# A nanobody against a Polaribacter LytTR-type domain

An arginine on a beta strand, flanked by a phenylalanine and nearby histidine, marks this site on the HTH LytTR-type domain-containing protein from Polaribacter. All structures and outcomes here are model predictions, and none comes from an experiment.

Target sequence: MLIVNDKLLRLKSEKINRIKEDEITLYSENKKENITIHINKLIYITIDGNYASFFIETGNGIKELILRNTLSNILKQIKNYPFIFRCHKSYIINSLFFDKITGNARGYSLKSNRIENKIPVSRSLHKVDLEKLLQK

Starting nanobody: QVQLQESGGGLVQAGGSLRLSCKASGITSRFIYMTWYRQAPGKERELVALIDILGDTNTVDSVKGRFTISRDNVQNTVYLEMNNLKPEDTAVYYCNAVLLSTLEPYWGQGTQVTVSS

A model of the two together, with the target as the first chain:
Amino acid sequence: MLIVNDKLLRLKSEKINRIKEDEITLYSENKKENITIHINKLIYITIDGNYASFFIETGNGIKELILRNTLSNILKQIKNYPFIFRCHKSYIINSLFFDKITGNARGYSLKSNRIENKIPVSRSLHKVDLEKLLQK
Amino acid sequence: QVQLQESGGGLVQAGGSLRLSCKASGITSRFIYMTWYRQAPGKERELVALIDILGDTNTVDSVKGRFTISRDNVQNTVYLEMNNLKPEDTAVYYCNAVLLSTLEPYWGQGTQVTVSS
Repeated sequence: MLIVNDKLLRLKSEKINRIKEDEITLYSENKKENITIHINKLIYITIDGNYASFFIETGNGIKELILRNTLSNILKQIKNYPFIFRCHKSYIINSLFFDKITGNARGYSLKSNRIENKIPVSRSLHKVDLEKLLQK
Repeated sequence: QVQLQESGGGLVQAGGSLRLSCKASGITSRFIYMTWYRQAPGKERELVALIDILGDTNTVDSVKGRFTISRDNVQNTVYLEMNNLKPEDTAVYYCNAVLLSTLEPYWGQGTQVTVSS
């Protein structure tokens, strides 16, 4: 039934429009460095060692910004945006950019038409809950 | 109906300890994170500690080393262990959580913690 998908797409658009001009400043773990991003342009965050990479949609592709921090500390700074959350030990996503679930019971991933890579999800995020989220 | 209920607050002498609990009921999915906040009289509500869906935790600098957040997924309960309490920790403590399926925040009613000198 396509009606449920149409409602989800409308709700996602409405949420993005509400945060359209929301600009936030995020600080490194020691607070000596910062980056400023628009929340509605953030697609996902990944961690490698002590550095978090922020992948930001631009008019000409994807920009990467880097900040020395942990995902847990970053979540503390962005918790006012509940559609942005940790889905895996190495990833935080903006769920409004993701519309497909792939994989099977051994491991699921999320896909977005804005990026080529798939984002793995932890076993803590059950498929049924992810399906409800994406269909909303 | 989703409900968060805090308990474990009270009056304690400086240097003492308390354990706060926040029990969730009526839930329809996992929480993507759960958070303790506090609000002292005349001040803004402030974040104290967060635990994410993977179980990783973070606390603010003013309570680091003294407060520990943890959870029990079987009982749908999050805890805040507060040690070496100081008068400045006096506040109403609130539990906050966001459901994965709705992305909506839920709040408890709060529990008073009073630390006497």

Numbering runs sequentially along each chain, not by an antibody scheme. In the starting design, the first lead, CDR2 surrounds that arginine, target Arg86, while CDR1 and CDR3 meet target Phe85. Every substitution is in the binder, and each variant is built on and compared with the current lead.

## Serine 29 to lysine, valine 98 to arginine

Binder Ser29 rests against target Asp129, and Val98 against target Pro82. Predicted affinity is much lower with these substitutions, and no reliable pose emerges. A long, charged arginine may suit the nonpolar proline poorly, though the lysine could also be responsible.

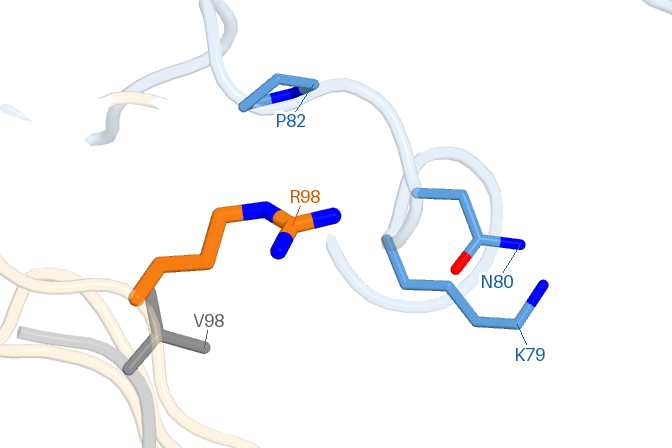
Valine 98 to arginine near target Lys79, Asn80 and Pro82, with the old side chain gray, the new one orange and target residues blue. Each close-up shows one of several predicted models, with close polar atoms joined by dashes; the text counts only contacts that most of the models share.

## Isoleucine 53 to tyrosine, leucine 54 to asparagine

In CDR2, Ile53 touches target Ser124 and Leu125, while Leu54 lies against target Arg86, His88 and Lys89. The variant ranks lower. It docks differently, with Tyr53 at target Pro82, Phe83 and Leu96 and Asn54 lacking a steady partner. The aliphatic pair probably helps hold the original orientation.

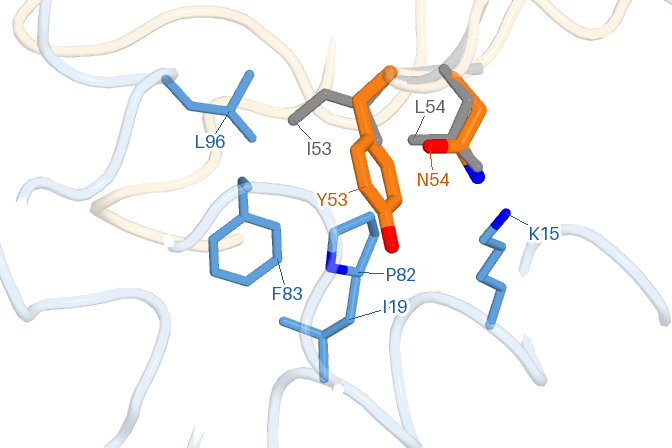
Tyrosine 53 and asparagine 54 with target Pro82, Phe83 and Leu96, the old binder overlaid on the new pose.

## Aspartate 52 to tryptophan, leucine 54 to glutamine

Binder Asp52 touches target Leu75 and forms a salt bridge with target Arg86, which Leu54 also contacts. This variant is expected to be a much weaker binder, and its placement is uncertain. Tryptophan cannot balance the arginine's charge, and glutamine makes a nonpolar contact polar; either could be costly.

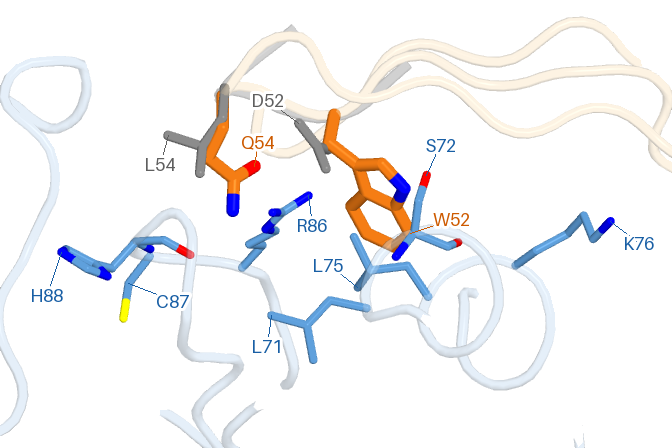
Tryptophan 52 and glutamine 54 overlaid on the earlier pose, near target Leu75, Arg86 and His88.

## Arginine 30 to asparagine, leucine 54 to valine, aspartate 56 to asparagine

Binder Arg30 hydrogen-bonds to the backbone of target Ser124, Leu54 spans target Arg86, His88 and Lys89, and Asp56 pairs with Arg86. Predicted binding is weaker. Asn30 keeps the hydrogen bond, but Val54 falls short of Lys89, and neutral Asn56 touches Arg86 without a salt bridge. Lost reach and lost charge are both plausible causes.

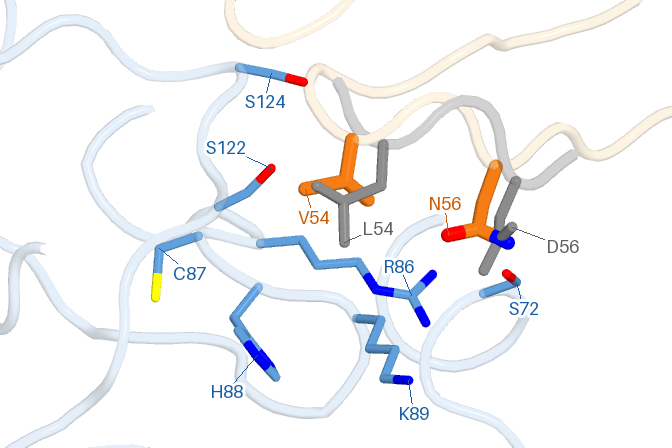
Valine 54 and asparagine 56 near target Arg86, His88 and Lys89.

## Aspartate 56 to glutamate, leucine 99 to alanine

Binder Asp56 is salt-bridged to target Arg86; Leu99 has no steady target contact. Predicted affinity is lower. Glu56 only grazes the arginine, Ala99 has no partner, and binder Thr57 loses its backbone hydrogen bond to target Ser72. The salt bridge seems to need the right side-chain length as well as charge.

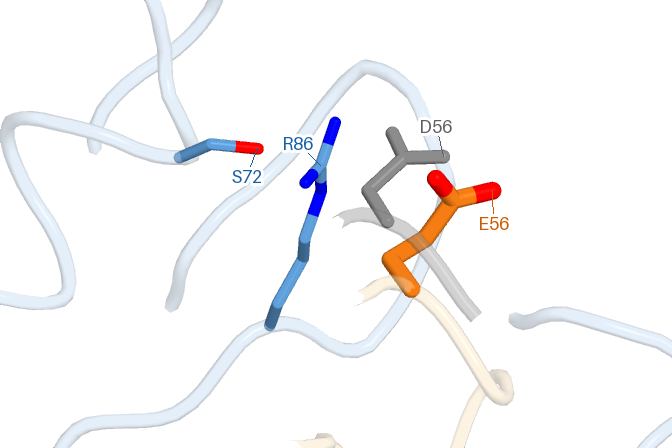
Aspartate 56 to glutamate beside target Ser72 and Arg86.

## Valine 98 to isoleucine, threonine 102 to leucine

In CDR3, Val98 contacts target Pro82 and Thr102 brushes target Lys136. The result ranks lower. Ile98 keeps the proline contact, while Leu102 finds no partner. Elsewhere binder Arg30 gains a salt bridge to target Asp129, but Leu54 leaves target Lys89. These mixed changes offer no clear explanation.

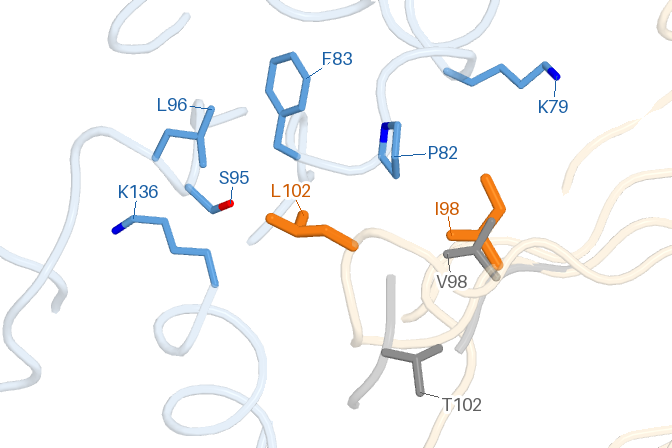
Isoleucine 98 and leucine 102 with target Pro82 and Lys136, the old binder overlaid on the new pose.

## Isoleucine 53 to glutamate, threonine 102 to glutamine

Binder Ile53 sits against target Ser124 and Leu125, and Thr102 is marginally in contact with target Lys136. A weaker binder is expected. The pose changes, with Glu53 pairing with target Lys15 and touching Leu96, and Gln102 unengaged. As with tyrosine, replacing Ile53 accompanies a different docking, suggesting that Leu125 prefers an aliphatic neighbor.

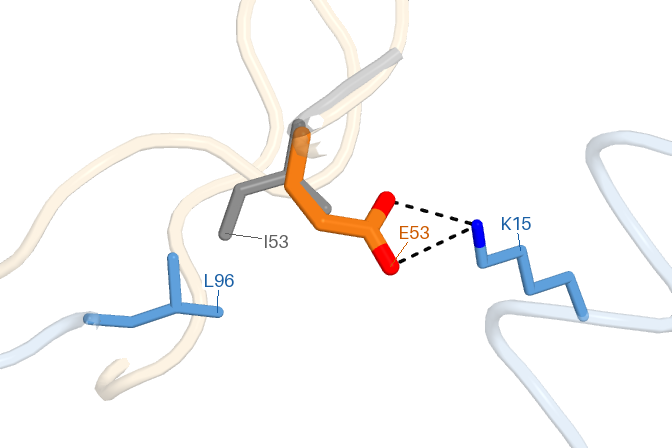
Isoleucine 53 to glutamate with target Lys15 and Leu96, the old binder overlaid on the new pose.

## Leucine 54 to tyrosine, asparagine 58 to glutamine, serine 101 to tyrosine

Binder Leu54 covers target Arg86, His88 and Lys89. Asn58 touches target Ser72 and hydrogen-bonds to Lys76, while Ser101 skims target Leu133 and Lys136. Predicted binding is far weaker, with no dependable pose. Every replacement is larger, so crowding is plausible, but its source is unresolved.

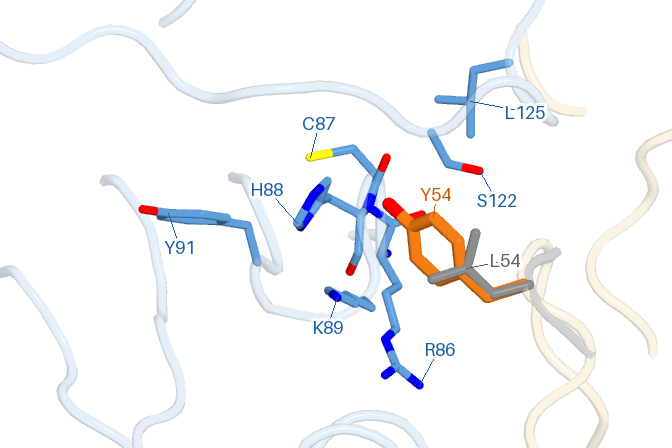
Leucine 54 to tyrosine overlaid on the earlier pose, near target Arg86, His88 and Lys89.

## Arginine 30 to glutamine, leucine 54 to isoleucine, leucine 99 to alanine

Binder Arg30 bonds to the target's Ser124 backbone, Leu54 meets target Arg86, His88 and Lys89, and Leu99 has no regular partner. Predicted affinity is much higher, and this variant becomes the current lead.

Gln30 hydrogen-bonds to the backbones of target Ser124 and His126, touches Leu125, and bonds through its own backbone to Asp129. Ile54 keeps leucine's partners, and Ala99 has none. Binder Ser101 gains contact with target Asp129 and a backbone-to-backbone hydrogen bond with Leu133. Glutamine's amide, both donor and acceptor, may fit this loop especially well, although no substitution is isolated.

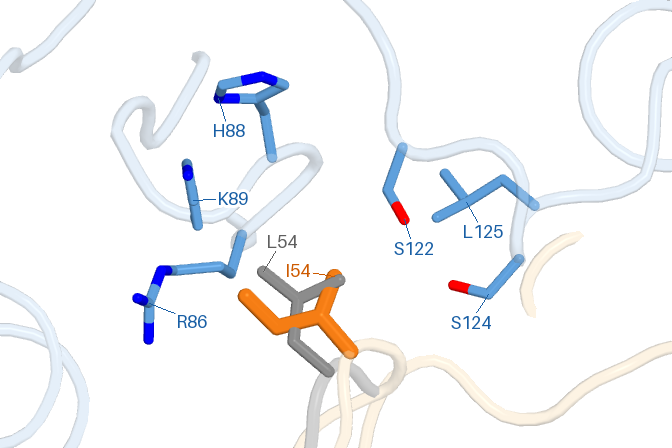
Leucine 54 to isoleucine beside target Arg86, His88 and Lys89.

## Isoleucine 32 to alanine, tyrosine 33 to tryptophan, leucine 100 to phenylalanine

Binder Ile32 touches target Phe85, Tyr33 touches target Lys79, and Leu100 nestles among target Phe85, Leu125, Asp129 and Leu130. The variant ranks much lower. The pose shifts: Trp33 spreads over target Leu75, Lys79, Pro82 and Phe85, but Ala32 hardly reaches Phe85, Phe100 loses Asp129 and Leu130, and binder Ser101 loses its backbone bond. The larger rings may push the loops out of register.

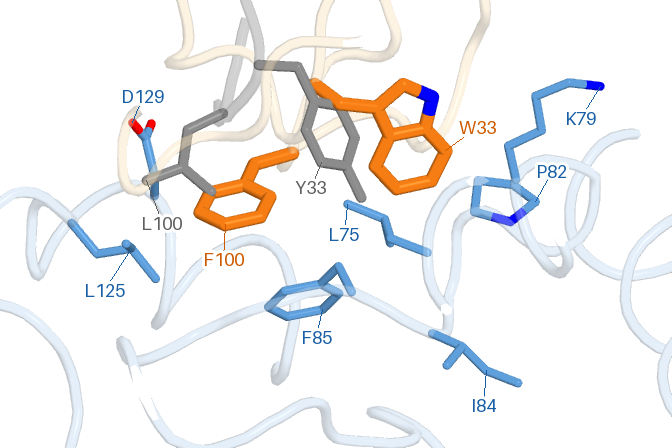
Tryptophan 33 and phenylalanine 100 with target Lys79, Phe85 and Leu125.

## Tyrosine 33 to phenylalanine, isoleucine 54 to alanine

Binder Tyr33 leans on target Lys79, and Ile54 on target Arg86, His88 and Lys89. This design is expected to be a far weaker binder. Phe33 scarcely meets the lysine, and Ala54 has no lasting contact. Alanine is probably too short to cover that patch, though the missing hydroxyl may contribute.

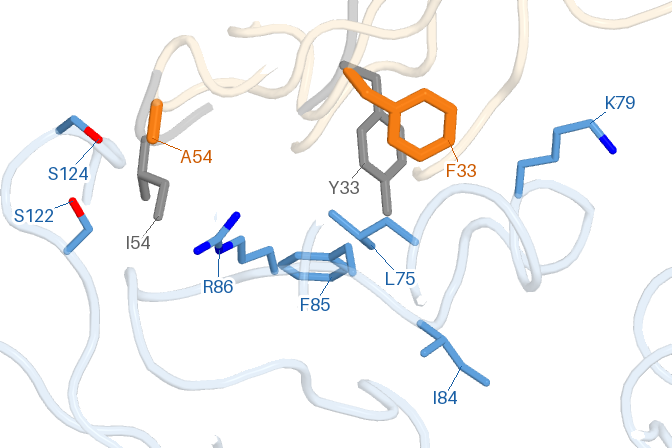
Phenylalanine 33 and alanine 54 with target Lys79, Phe85 and Arg86.

## Isoleucine 32 to alanine, proline 105 to isoleucine

Binder Ile32 contacts target Phe85, whereas Pro105 has no steady partner. Predicted binding is stronger, and both substitutions enter the current lead. Ala32 still reaches Phe85, Ile105 now meets target Pro82, and binder Leu50 gains target Leu75. Added nonpolar contact is a likely reason. Alanine 32 is thus tolerated here, despite its earlier showing alongside larger rings.

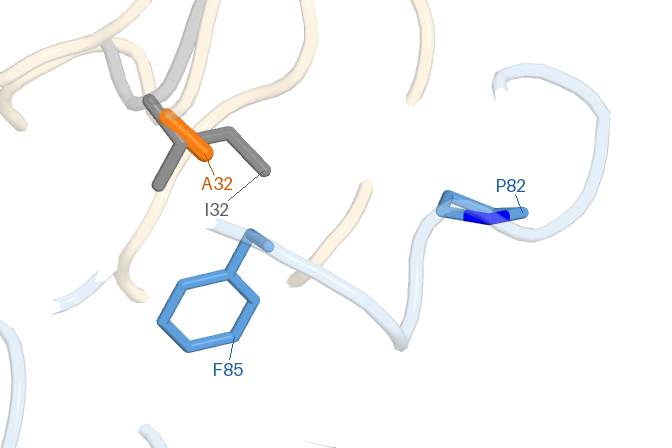
Isoleucine 32 to alanine near target Pro82 and Phe85.

## Alanine 32 to valine, tyrosine 33 to leucine

Binder Ala32 touches target Phe85. Tyr33 now contacts target Leu75, Lys79 and Phe85 and hydrogen-bonds to the Lys79 backbone. The variant ranks higher and takes over as the current lead. Val32 stays on Phe85, Leu33 makes no steady contact, and binder Leu50 gains target Lys76, while Thr59 loses its bond to that lysine. Valine may fit the ring better, but the contacts do not readily explain the gain.

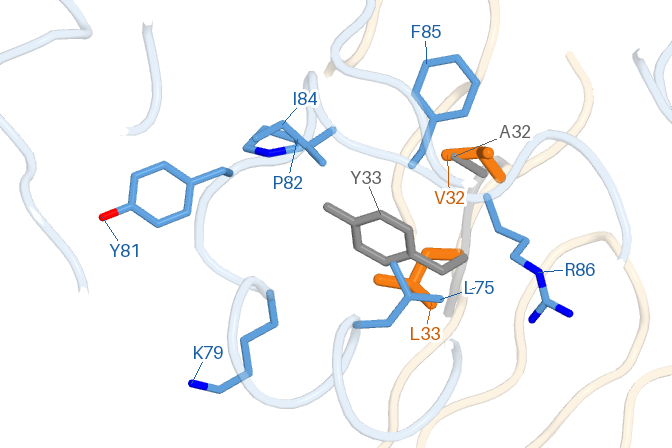
Valine 32 and leucine 33 with target Leu75, Lys79 and Phe85.

## Glutamine 30 to glycine, threonine 59 to serine, leucine 103 to phenylalanine

Binder Gln30 grips the target from Ser124 to Asp129, Thr59 grazes target Lys76, and Leu103 lies among target Pro82, Phe83, Phe85 and Leu133. Predicted affinity is far lower. Gly30 loses its hold, Ser59 makes a backbone bond to Lys76, and Phe103 trades Phe85 for target Ile16. Binder Leu100 also leaves Phe85 and Leu125. Lost hydrogen bonds and disturbed hydrophobic packing probably outweigh the additions.

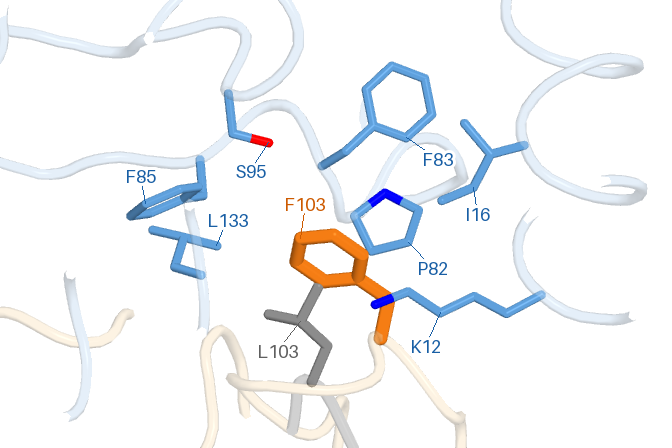
Leucine 103 to phenylalanine among target Ile16, Phe83, Phe85 and Leu133.

## Serine 29 to lysine, isoleucine 54 to glutamine, serine 101 to asparagine

Binder Ser29 brushes target Asp129, and Ile54 covers target Arg86, His88 and Lys89. Ser101 touches target Asp129 and Lys132 and shares a backbone bond with Leu133. The variant ranks far lower and cannot be placed with confidence. Lys29 and Gln54 have each accompanied such a result before, so Asn101 cannot be singled out.

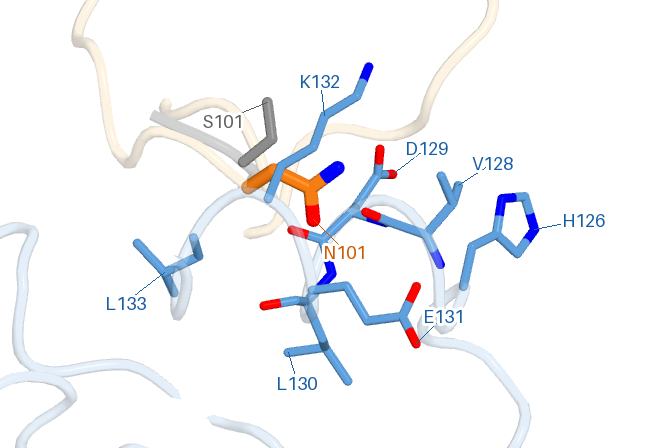
Serine 101 to asparagine overlaid on the earlier pose, near target Asp129, Lys132 and Leu133.

## Glutamine 30 to glycine, leucine 103 to proline, isoleucine 105 to glutamate

Binder Gln30 bonds to target Ser124, His126 and Asp129, Leu103 occupies the patch around target Phe83 and Phe85, and Ile105 touches target Pro82. Predicted binding is much weaker, and the pose is unresolved. Glycine removes the amide, proline constrains CDR3, and glutamate puts charge beside a nonpolar surface; any could contribute.

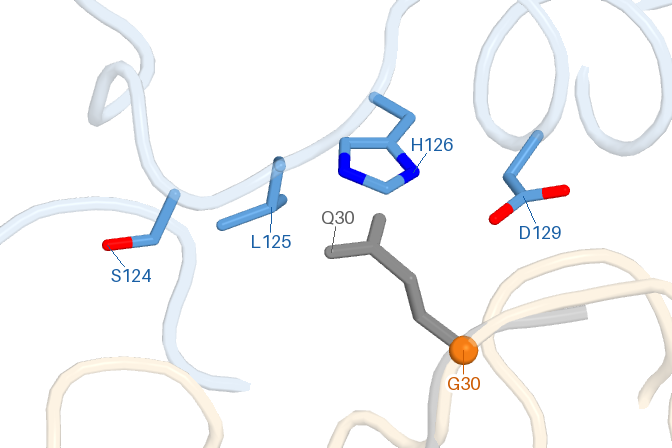
Glutamine 30 to glycine overlaid on the earlier pose, near target Ser124, His126 and Asp129.

## Glutamine 30 to proline, leucine 33 to tyrosine, isoleucine 105 to alanine

Binder Gln30 holds the target loop at Ser124 and His126, Leu33 has no consistent partner, and Ile105 meets target Pro82. A much weaker binder is expected. Tyr33 regains its bond to the target's Lys79 backbone, but Pro30 only skims target Leu125 and Asp129, Ala105 loses Pro82, and binder Ser101 loses its backbone bond. Proline cannot donate hydrogen bonds, which likely accounts for part of the drop.

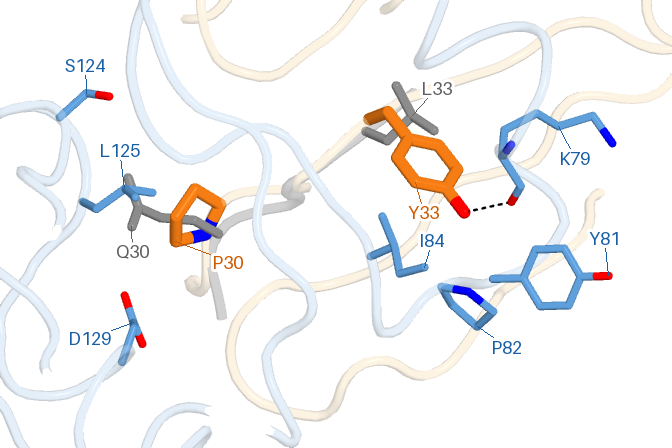
Proline 30 and tyrosine 33 with target Lys79, Ser124, Leu125 and Asp129.

## What the predictions favor

The best design carries Gln30, Val32, Leu33, Ile54, Ala99 and Ile105. It ranks far higher than the start, with a confidently predicted interface.

Final nanobody: QVQLQESGGGLVQAGGSLRLSCKASGITSQFVLMTWYRQAPGKERELVALIDIIGDTNTVDSVKGRFTISRDNVQNTVYLEMNNLKPEDTAVYYCNAVALSTLEIYWGQGTQVTVSS

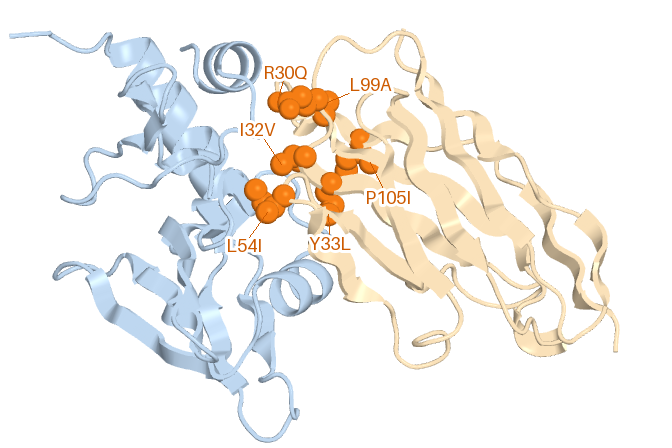
The final complex, with the target pale blue, the binder pale orange and side chains that differ from the start as orange spheres.

Around target Arg86, the predictions favor short acidic side chains at binder positions 52 and 56 and a medium aliphatic one, isoleucine, at 54, reaching His88 and Lys89. Binder Ile53 suits target Leu125, Asn58 bonds to target Ser72 and Lys76, and glutamine at 30 suits the exposed backbone of target Ser124 and His126.

The target surface formed by Pro82, Phe83, Phe85, Leu130 and Leu133 favors aliphatic partners: binder Val32, Val98, Leu100, Leu103 and Ile105. Between the leucines, a small Ser101 accompanies a backbone bond to target Leu133. Binder positions 33 and 99 need no direct contact.

Since substitutions always came in groups, the cautions are inferences. The predictions disfavor aromatic rings at 53, 100 and 103, polar, aromatic or shortened side chains at 54, glycine or proline at 30, loss of either aspartate, and charge at 29 or facing target Pro82.